Interviewer: The target is a lipocalin-like domain-containing protein from Prevotellaceae.

Target sequence: MFIYLITQTNLDMRCVIILSFLALCACKATSKKAFGPEQRLTYSKQEAKSSCVGERINWQAISLTNKCPLVKSKETLPYDKRIDIKTVKYNLIESKLLKGASAFLCDGGNKLRYLPLPNKGDVSLILVPMDCGDFDYRFYLLTIKNNTVISDLYVEGIWYEPGGPELEEITSFKIDKNFSVKVKTISLGSPQKVRNYIIRYDGKIIEKKN

Starting binder: PVPPVTGRDLKAIRRFVARAVAAARLGTGSRRTRERLLRIALRLLDRGLRGAQSNAQRHIVRRLRRRARRFLRSQ

The predicted pose of the binder on its target:
């Protein structure tokens, strides 16, 4: 069996009946740009407000200054909002400007989508979608210090168990004025789960016991 | 060295896990085939974990691995 099949979308194959039954033998999946491109094209068409230097990307100046390349947040604390993925507009930043940001890119992109939250001192907080493929509603809270991703935390979205049966696990969060993060998870037939975190000045997100 | 895991890699891994789990849940094919698919899924997930670059990626991979292991045990 060829592992390459795992990187393919399911769009084919109706057309090809090579009888093939033994597609098991050979199929090589490519970095199929299935239909993720549609979402990526949408993102690339959005004019992102660049970091502190305006809305245009100035790679050299941003990279060399060690300044904040992220847009300043218009939100205030406490923050207790849910993201409407049908209307949300993301800021963009080239992932190479933030060490570790490439792990949060979807299919073939080089620009990180984000929503800024109020900073804790020199620690930047951003929400980043991880809506790649079958995930259309997933957000991670990232902490950034010295242009480096320090911590990440899953804070908002819906999880569907792959392969069925269909069950939903709904996660949401809020941040108070003290940068305490409460993450709540609800799933059918289970008690509500609440986890509490604090964001430290070094950018680490620490779960509070008790 | 293990290459870094990308968002495309996670999508592909999740899709394969979904196929393997669905076959196991529905009893599709022979038991030997269903177990083989789940073991392949687990190998992909172990590689994905070694290549993970963030807690977000590790969280996804570990959750998928737990699910695949559960279904393998029930075959």
């Amino acid at each position: 069996m060829f592992i390459y099949l795992i990187t393919q979308t399911n769009l084919d194959m109706r057309c090809v009946i090579i009888l093939s039954f033994l597609a098991l033998c050979a199929c090589k999946a490519t970095s199929k740009k299935a239909f993720g491109p549609e979402q990526r094209l949408t993102y690339s068409k959005q004019e992102a407000k660049s970091s502190c230097v305006g809305e245009r990307i100035n790679w050299q100046a941003i990279s060399l200054t060690n300044k904040c390349p992220l847009v300043k947040s218009k939100e205030t604390l406490p923050y207790d909002k849910r993201i409407d993925i049908k209307t949300v507009k993301y800021n963009l930043i080239e992932s190479k400007l933030l060490k570790g940001a490439s792990a949060f890119l979807c299919d073939g992109g080089n620009k990180l989508r984000y929503l800024p939250l109020p900073n804790k001192g020199d620690v930047s907080l951003i929400l980043v979608p991880m809506d790649c493929g079958d995930f259309d509603y997933r957000f991670y809270l990232l902490t950034i210090k010295n242009n480096t991703v320090i911590s990440d935390l899953y804070v908002e979205g819906i999880w569907y168990e792959p392969g069925g049966p269909e069950l939903e696990e709904i996660t949401s969060f809020k941040i108070d004025k003290n940068f305490s993060v409460k993450v709540k998870t609800i799933s059918l037939g289970s008690p509500q789960k609440v986890r509490n975190y604090i964001i430290r000045y070094d950018g680490k997100i620490i779960e509070k016991k008790n | 060295p293990v290459p870094p895991v990308t968002g495309r890699d996670l999508k592909a891994i999740r899709r394969f896990v979904a196929r393997a789990v669905a076959a196991a849940r529905l009893g599709t094919g022979s038991r030997r085939t269903r177990e083989r698919l789940l073991r392949i899924a687990l190998r992909l997930l172990d590689r994905g974990l070694r290549g993970a670059q963030s807690n977000a990626q590790r969280h996804i991979v570990r959750r998928l691995r737990r699910r695949a292991r559960r279904f393998l045990r029930s075959q």

Designer: All structures and binding effects here are computed predictions, not measurements.

Interviewer: The first candidate is D9->E/R14->E. In the binder's first helix, D9 has no lasting contact, while R14 pairs with target D134 and touches F135 and Y160. What do you predict for engagement?

Designer: Probably stronger engagement, so this becomes the baseline. E9 stays free, while E14 forms a salt bridge with target R138. The binder shifts, bringing its H59 against target Y140, Y154 and W159. The new charge pair plausibly helps, though neither substitution is isolated.

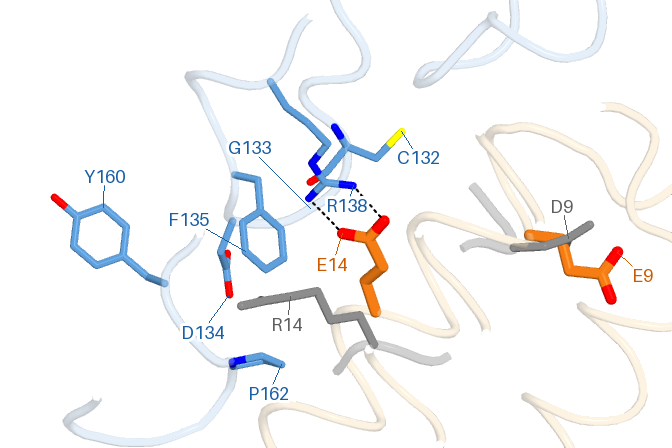
D9->E/R14->E near target D134, F135 and R138, with old side chains gray, new ones orange and target residues blue. Each close-up shows one of several predicted models, with close polar atoms joined by dashes; the discussion ignores those that don't recur across predictions.

Interviewer: In the third helix, R67 lies against target E161 and P162. What does R67->F do to the interaction?

Designer: It tightens the predicted interaction, and we keep it. F67 touches the same residues plus target E168, while binder R25 gains a salt bridge to E161. A ring probably suits the proline surface, with R25 supplying the charge.

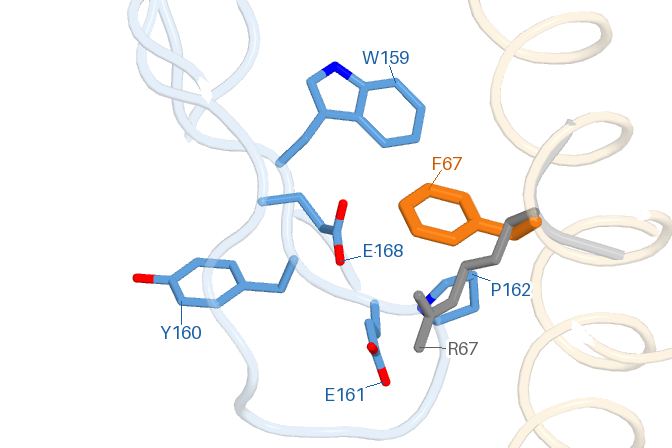
R67->F beside target E161, P162 and E168, with the old binder laid onto the new pose.

Interviewer: Neither A12 nor F16, in the first helix, holds a steady contact. Which way does affinity move with A12->V/F16->M?

Designer: Downward, in the model, so the baseline stays. Neither replacement engages the target, but the binder shifts and its A18, V21 and R25 lose contacts with target P162. The effect seems indirect, and its cause is unclear.

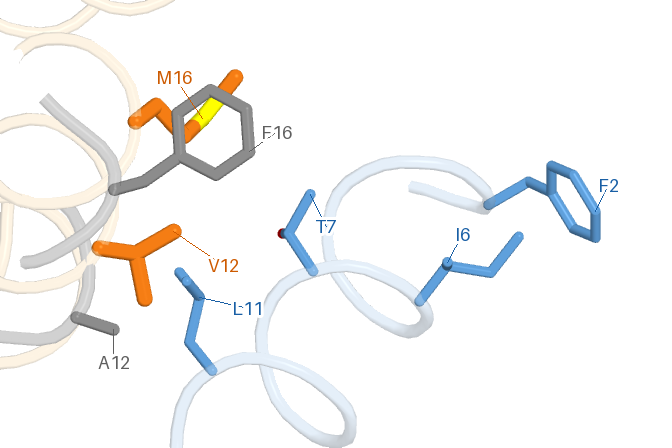
A12->V/F16->M, shown with target F2, I6, T7 and L11.

Interviewer: In the third helix, I60 touches target M130, R138 and W159, while R63 touches W159 and pairs with E169. Is I60->F/R63->W expected to enhance or reduce affinity?

Designer: Expected to reduce it. Both rings reach target F135, and W63 makes broad contacts, but binder E14 loses its bridge to R138. The added bulk may disturb the first helix's fit.

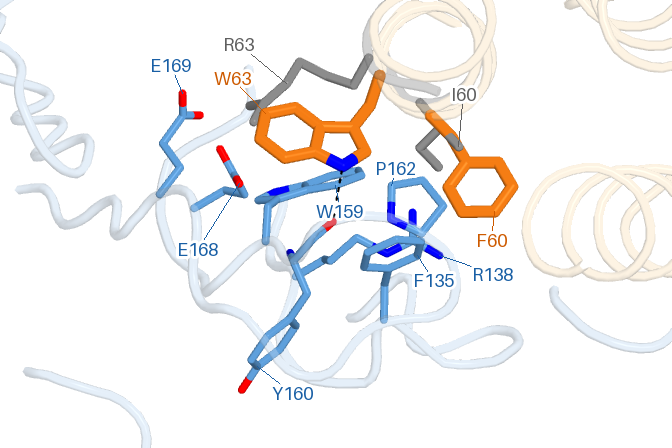
I60->F/R63->W among target F135, R138, W159 and E169.

Interviewer: Consider I40->R/A56->S. I40, in the second helix, has no stable contact. A56, in the third, rests against target F104 and Y140, its backbone bonding to D152. What happens to engagement?

Designer: It probably weakens. S56 keeps those contacts and adds a hydrogen bond to D152, while R40 stays clear of the target. A hydroxyl may suit this greasy spot poorly, or arginine may unsettle the binder's fold.

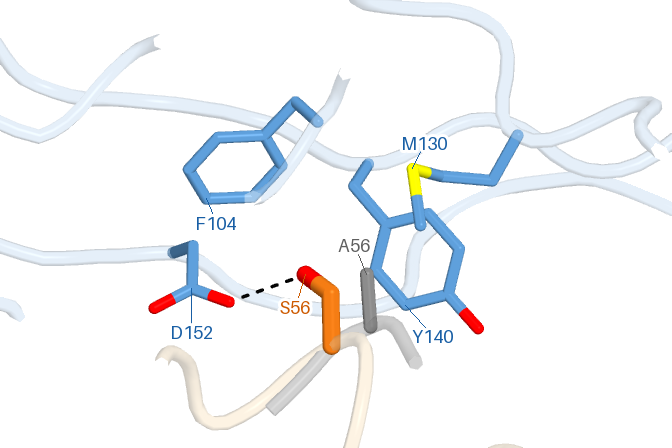
A56->S beside target F104, M130, Y140 and D152.

Interviewer: E9 still has no regular partner on the target. How does E9->F affect the interaction?

Designer: The predicted interaction holds about level, and we keep E9. F9 finds no partner either, despite a shift in pose. A hydrophobic ring presumably offers little with nothing to cover.

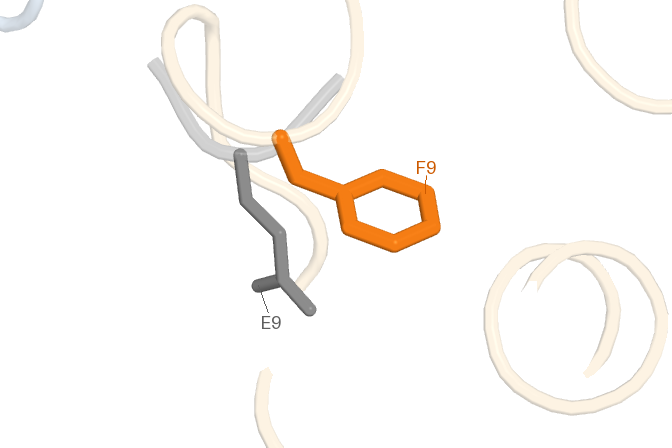
E9->F, with the old binder laid onto the new pose and no target residue close enough to draw.

Interviewer: E14 pairs with target R138. R25, on the same helix, pairs with target E161 and bonds to the P162 and G163 backbone. Where does affinity go with E14->K/R25->Q?

Designer: Sharply downward, by prediction. The model cannot place the binder reliably, so new contacts are unknown. Removing the charge partners of both R138 and E161 is a likely cause.

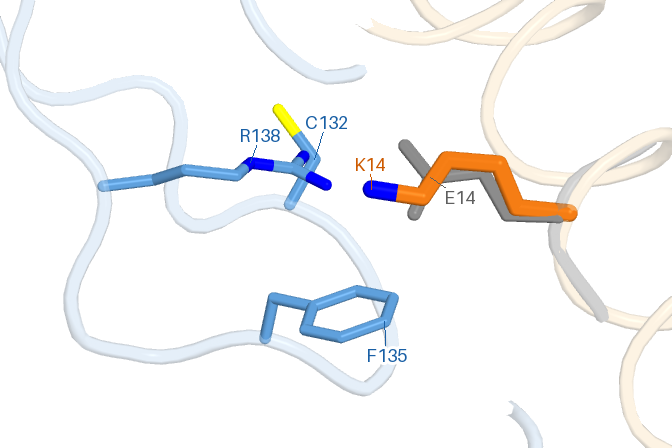
E14->K near target C132, F135 and R138, with the variant laid onto the baseline pose.

Interviewer: Early in the third helix, N55 touches target D152, and Q57 bonds to the backbone of target A103. Should N55->D/Q57->E raise or lower affinity?

Designer: It is expected to lower it. D55 keeps its backbone bond but puts negative charge beside D152, and E57 loses the bond to A103. Neutral amides, which can donate hydrogen bonds, seem better suited here.

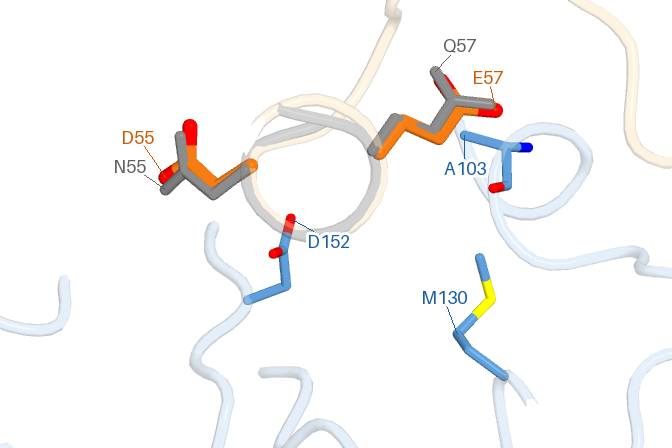
N55->D/Q57->E beside target A103, M130 and D152.

Interviewer: R25 pairs with target E161, which F71 in the third helix also touches. What is your forecast for R25->E/F71->I?

Designer: Probably weaker engagement. E25 merely touches target P162, I71 grazes it, and binder V17, A18 and V21 slip off it. Binder R70 picks up E161, but apparently cannot make up for those losses.

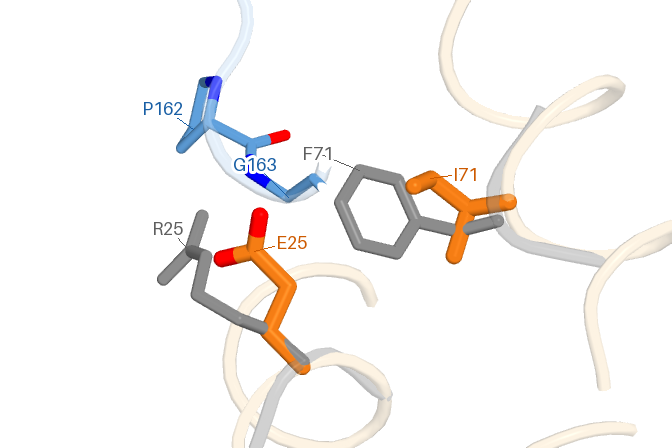
R25->E/F71->I near target P162 and G163, with the old binder laid onto the new pose.

Interviewer: V2 sits in a loop without lasting contacts. H59, in the third helix, bonds to target Y140 and lies against Y154 and W159. What does V2->R/H59->V do?

Designer: It greatly loosens the predicted interaction, leaving no trustworthy placement. I suspect H59->V, since valine offers that aromatic cluster neither a ring nor a side-chain hydrogen bond, but V2->R could contribute.

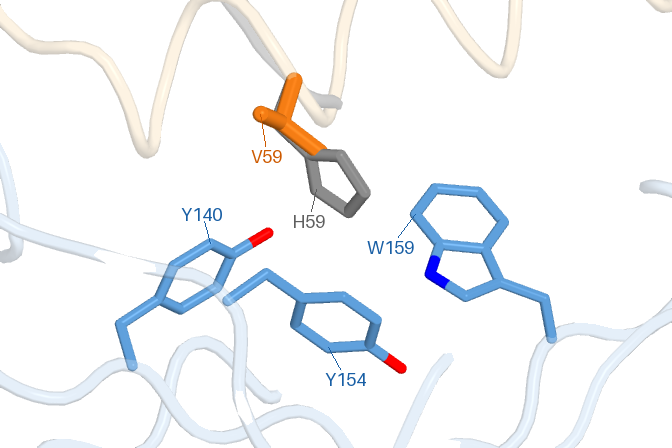
H59->V by target Y140, Y154 and W159, with the variant laid onto the baseline pose.

Interviewer: R25 holds target E161 and nearby backbone, while I60 sits against target M130, R138 and W159. Which direction does affinity take with R25->L/I60->M?

Designer: Steeply downward in the prediction, with no dependable binding arrangement. Leucine cannot reproduce arginine's polar bonds, and flexible methionine may fit less snugly than isoleucine. Either could be responsible.

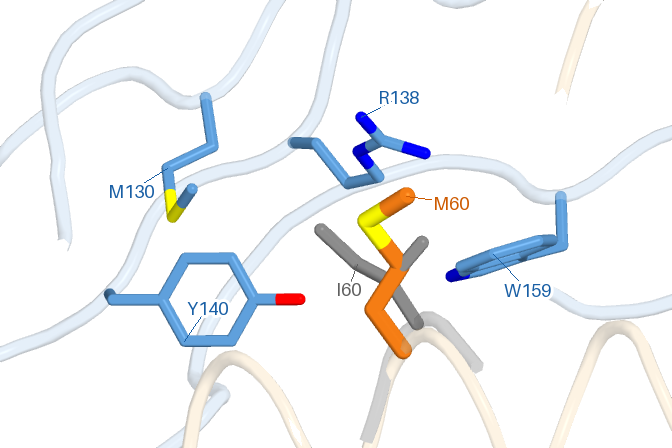
I60->M among target M130, R138, Y140 and W159, with the variant laid onto the baseline pose.

Interviewer: In the first helix, A18 touches only target P162. R63 touches target W159 and pairs with E169. Would you expect A18->Y/R63->M to be enhancing or reducing?

Designer: Expected to be strongly enhancing, and it becomes the baseline. Y18 spans target D134, F135, P162 and G163, bonding to the G163 backbone. M63 gives up the salt bridge but still touches W159 and E169. Tyrosine linking two target loops is a plausible reason, though methionine may share the credit.

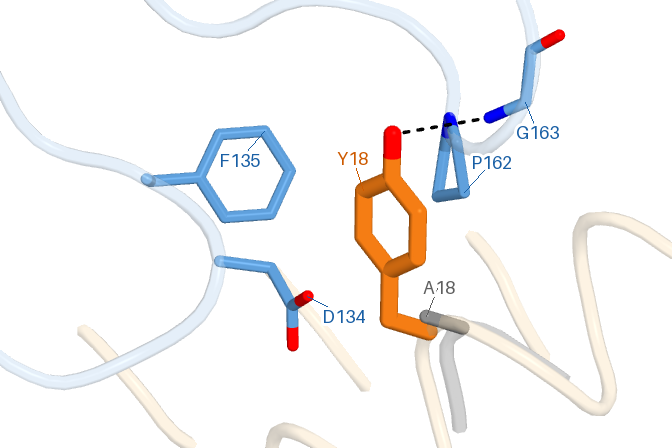
A18->Y beside target D134, F135, P162 and G163.

Interviewer: In the first helix, K11 now pairs with target D107 and touches C132. E14 pairs with target R138 and bonds to the D134 and F135 backbone, despite D134's like charge. How does engagement respond to K11->R/E14->R?

Designer: It probably weakens. R11 touches D107 without a salt bridge. R14 pairs with D134, but the R138 bridge goes, and binder Y18 leaves D134 and F135. Position 14 seems better matched to R138.

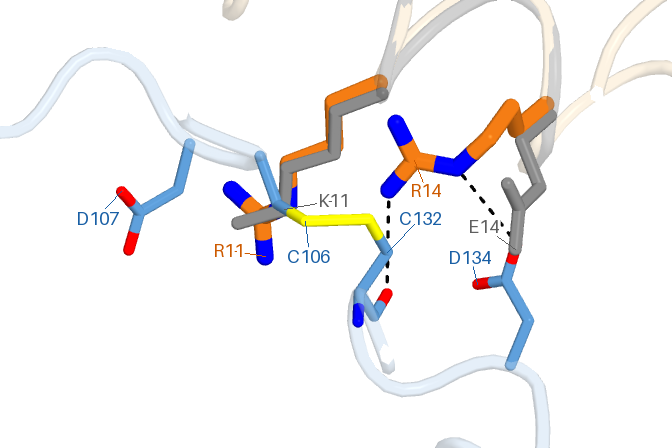
K11->R/E14->R near target D107, C132 and D134, with the old binder laid onto the new pose.

Interviewer: Y18 links those two loops, and F67 covers target W159, E161, P162 and E168. What does Y18->A/F67->R do to the interaction?

Designer: It loosens it greatly, the model suggests. A18 only brushes target D134. R67 pairs with E161 and reaches F135 and Y160, but leaves W159 and E168. New polar bonds apparently cannot replace the rings' coverage.

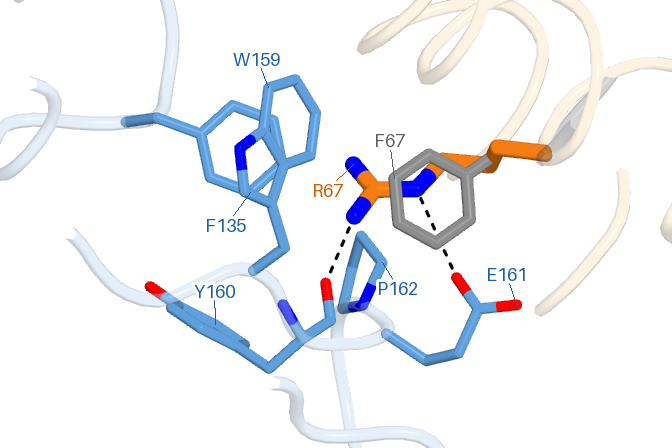
F67->R among target F135, Y160, E161 and P162, with the old binder laid onto the new pose.

Interviewer: R25 pairs with target E161 and bonds to the P162 backbone, while M63 touches target W159 and E169. Which way does R25->A/M63->L move affinity?

Designer: Far downward, as predicted affinity goes. A25 scarcely reaches P162, L63 keeps only W159, and binder Y18 loses its bond to target G163. Losing the arginine probably matters, since every candidate replacing it fares worse, though always alongside another substitution.

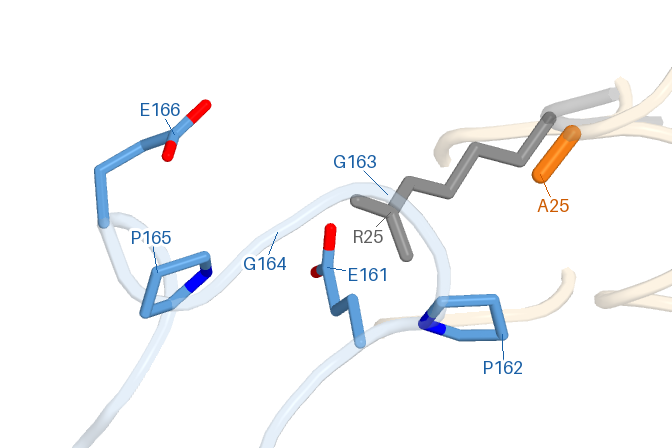
R25->A beside target E161, P162 and G163.

Interviewer: Which design comes out best overall?

Designer: The one carrying D9->E/R14->E/A18->Y/R63->M/R67->F, predicted to bind far better than the start, with a confidently modelled interface.

Final binder: PVPPVTGRELKAIERFVYRAVAAARLGTGSRRTRERLLRIALRLLDRGLRGAQSNAQRHIVRMLRRFARRFLRSQ

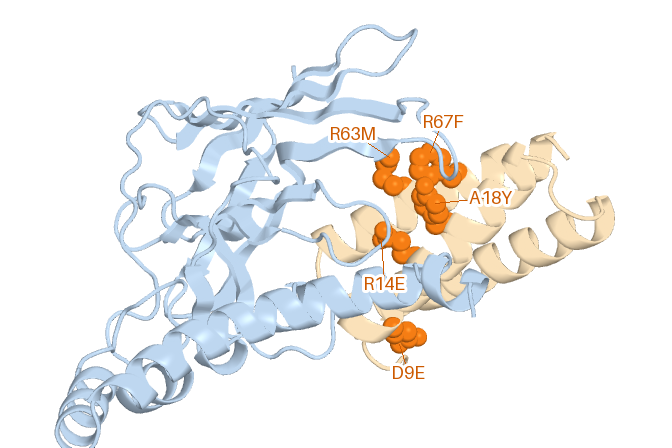
The final complex, with the target pale blue, the binder pale orange and side chains differing from the start as orange spheres.

Interviewer: What does this target want from a binder?

Designer: On the binder's first helix, the predictions favor an acid at 14 facing target R138, tyrosine at 18 spanning target F135 and P162, and arginine at 25 for target E161. Binder K11 and R19 add bridges to target D107 and D134.

On the third helix, they favor neutral amides at 55 and 57, alanine at 56 against target F104, histidine at 59 among the target's aromatics, and isoleucine at 60 against target M130. Methionine at 63 and phenylalanine at 67 cover target W159, while binder R66 and R70 meet the target's glutamates.

They argue against positive charge at 14, replacing R25 or H59, acids near target D152, and bulky rings at both 60 and 63. Most of these preferences rest on paired substitutions, and only phenylalanine at 67 shows a predicted gain on its own.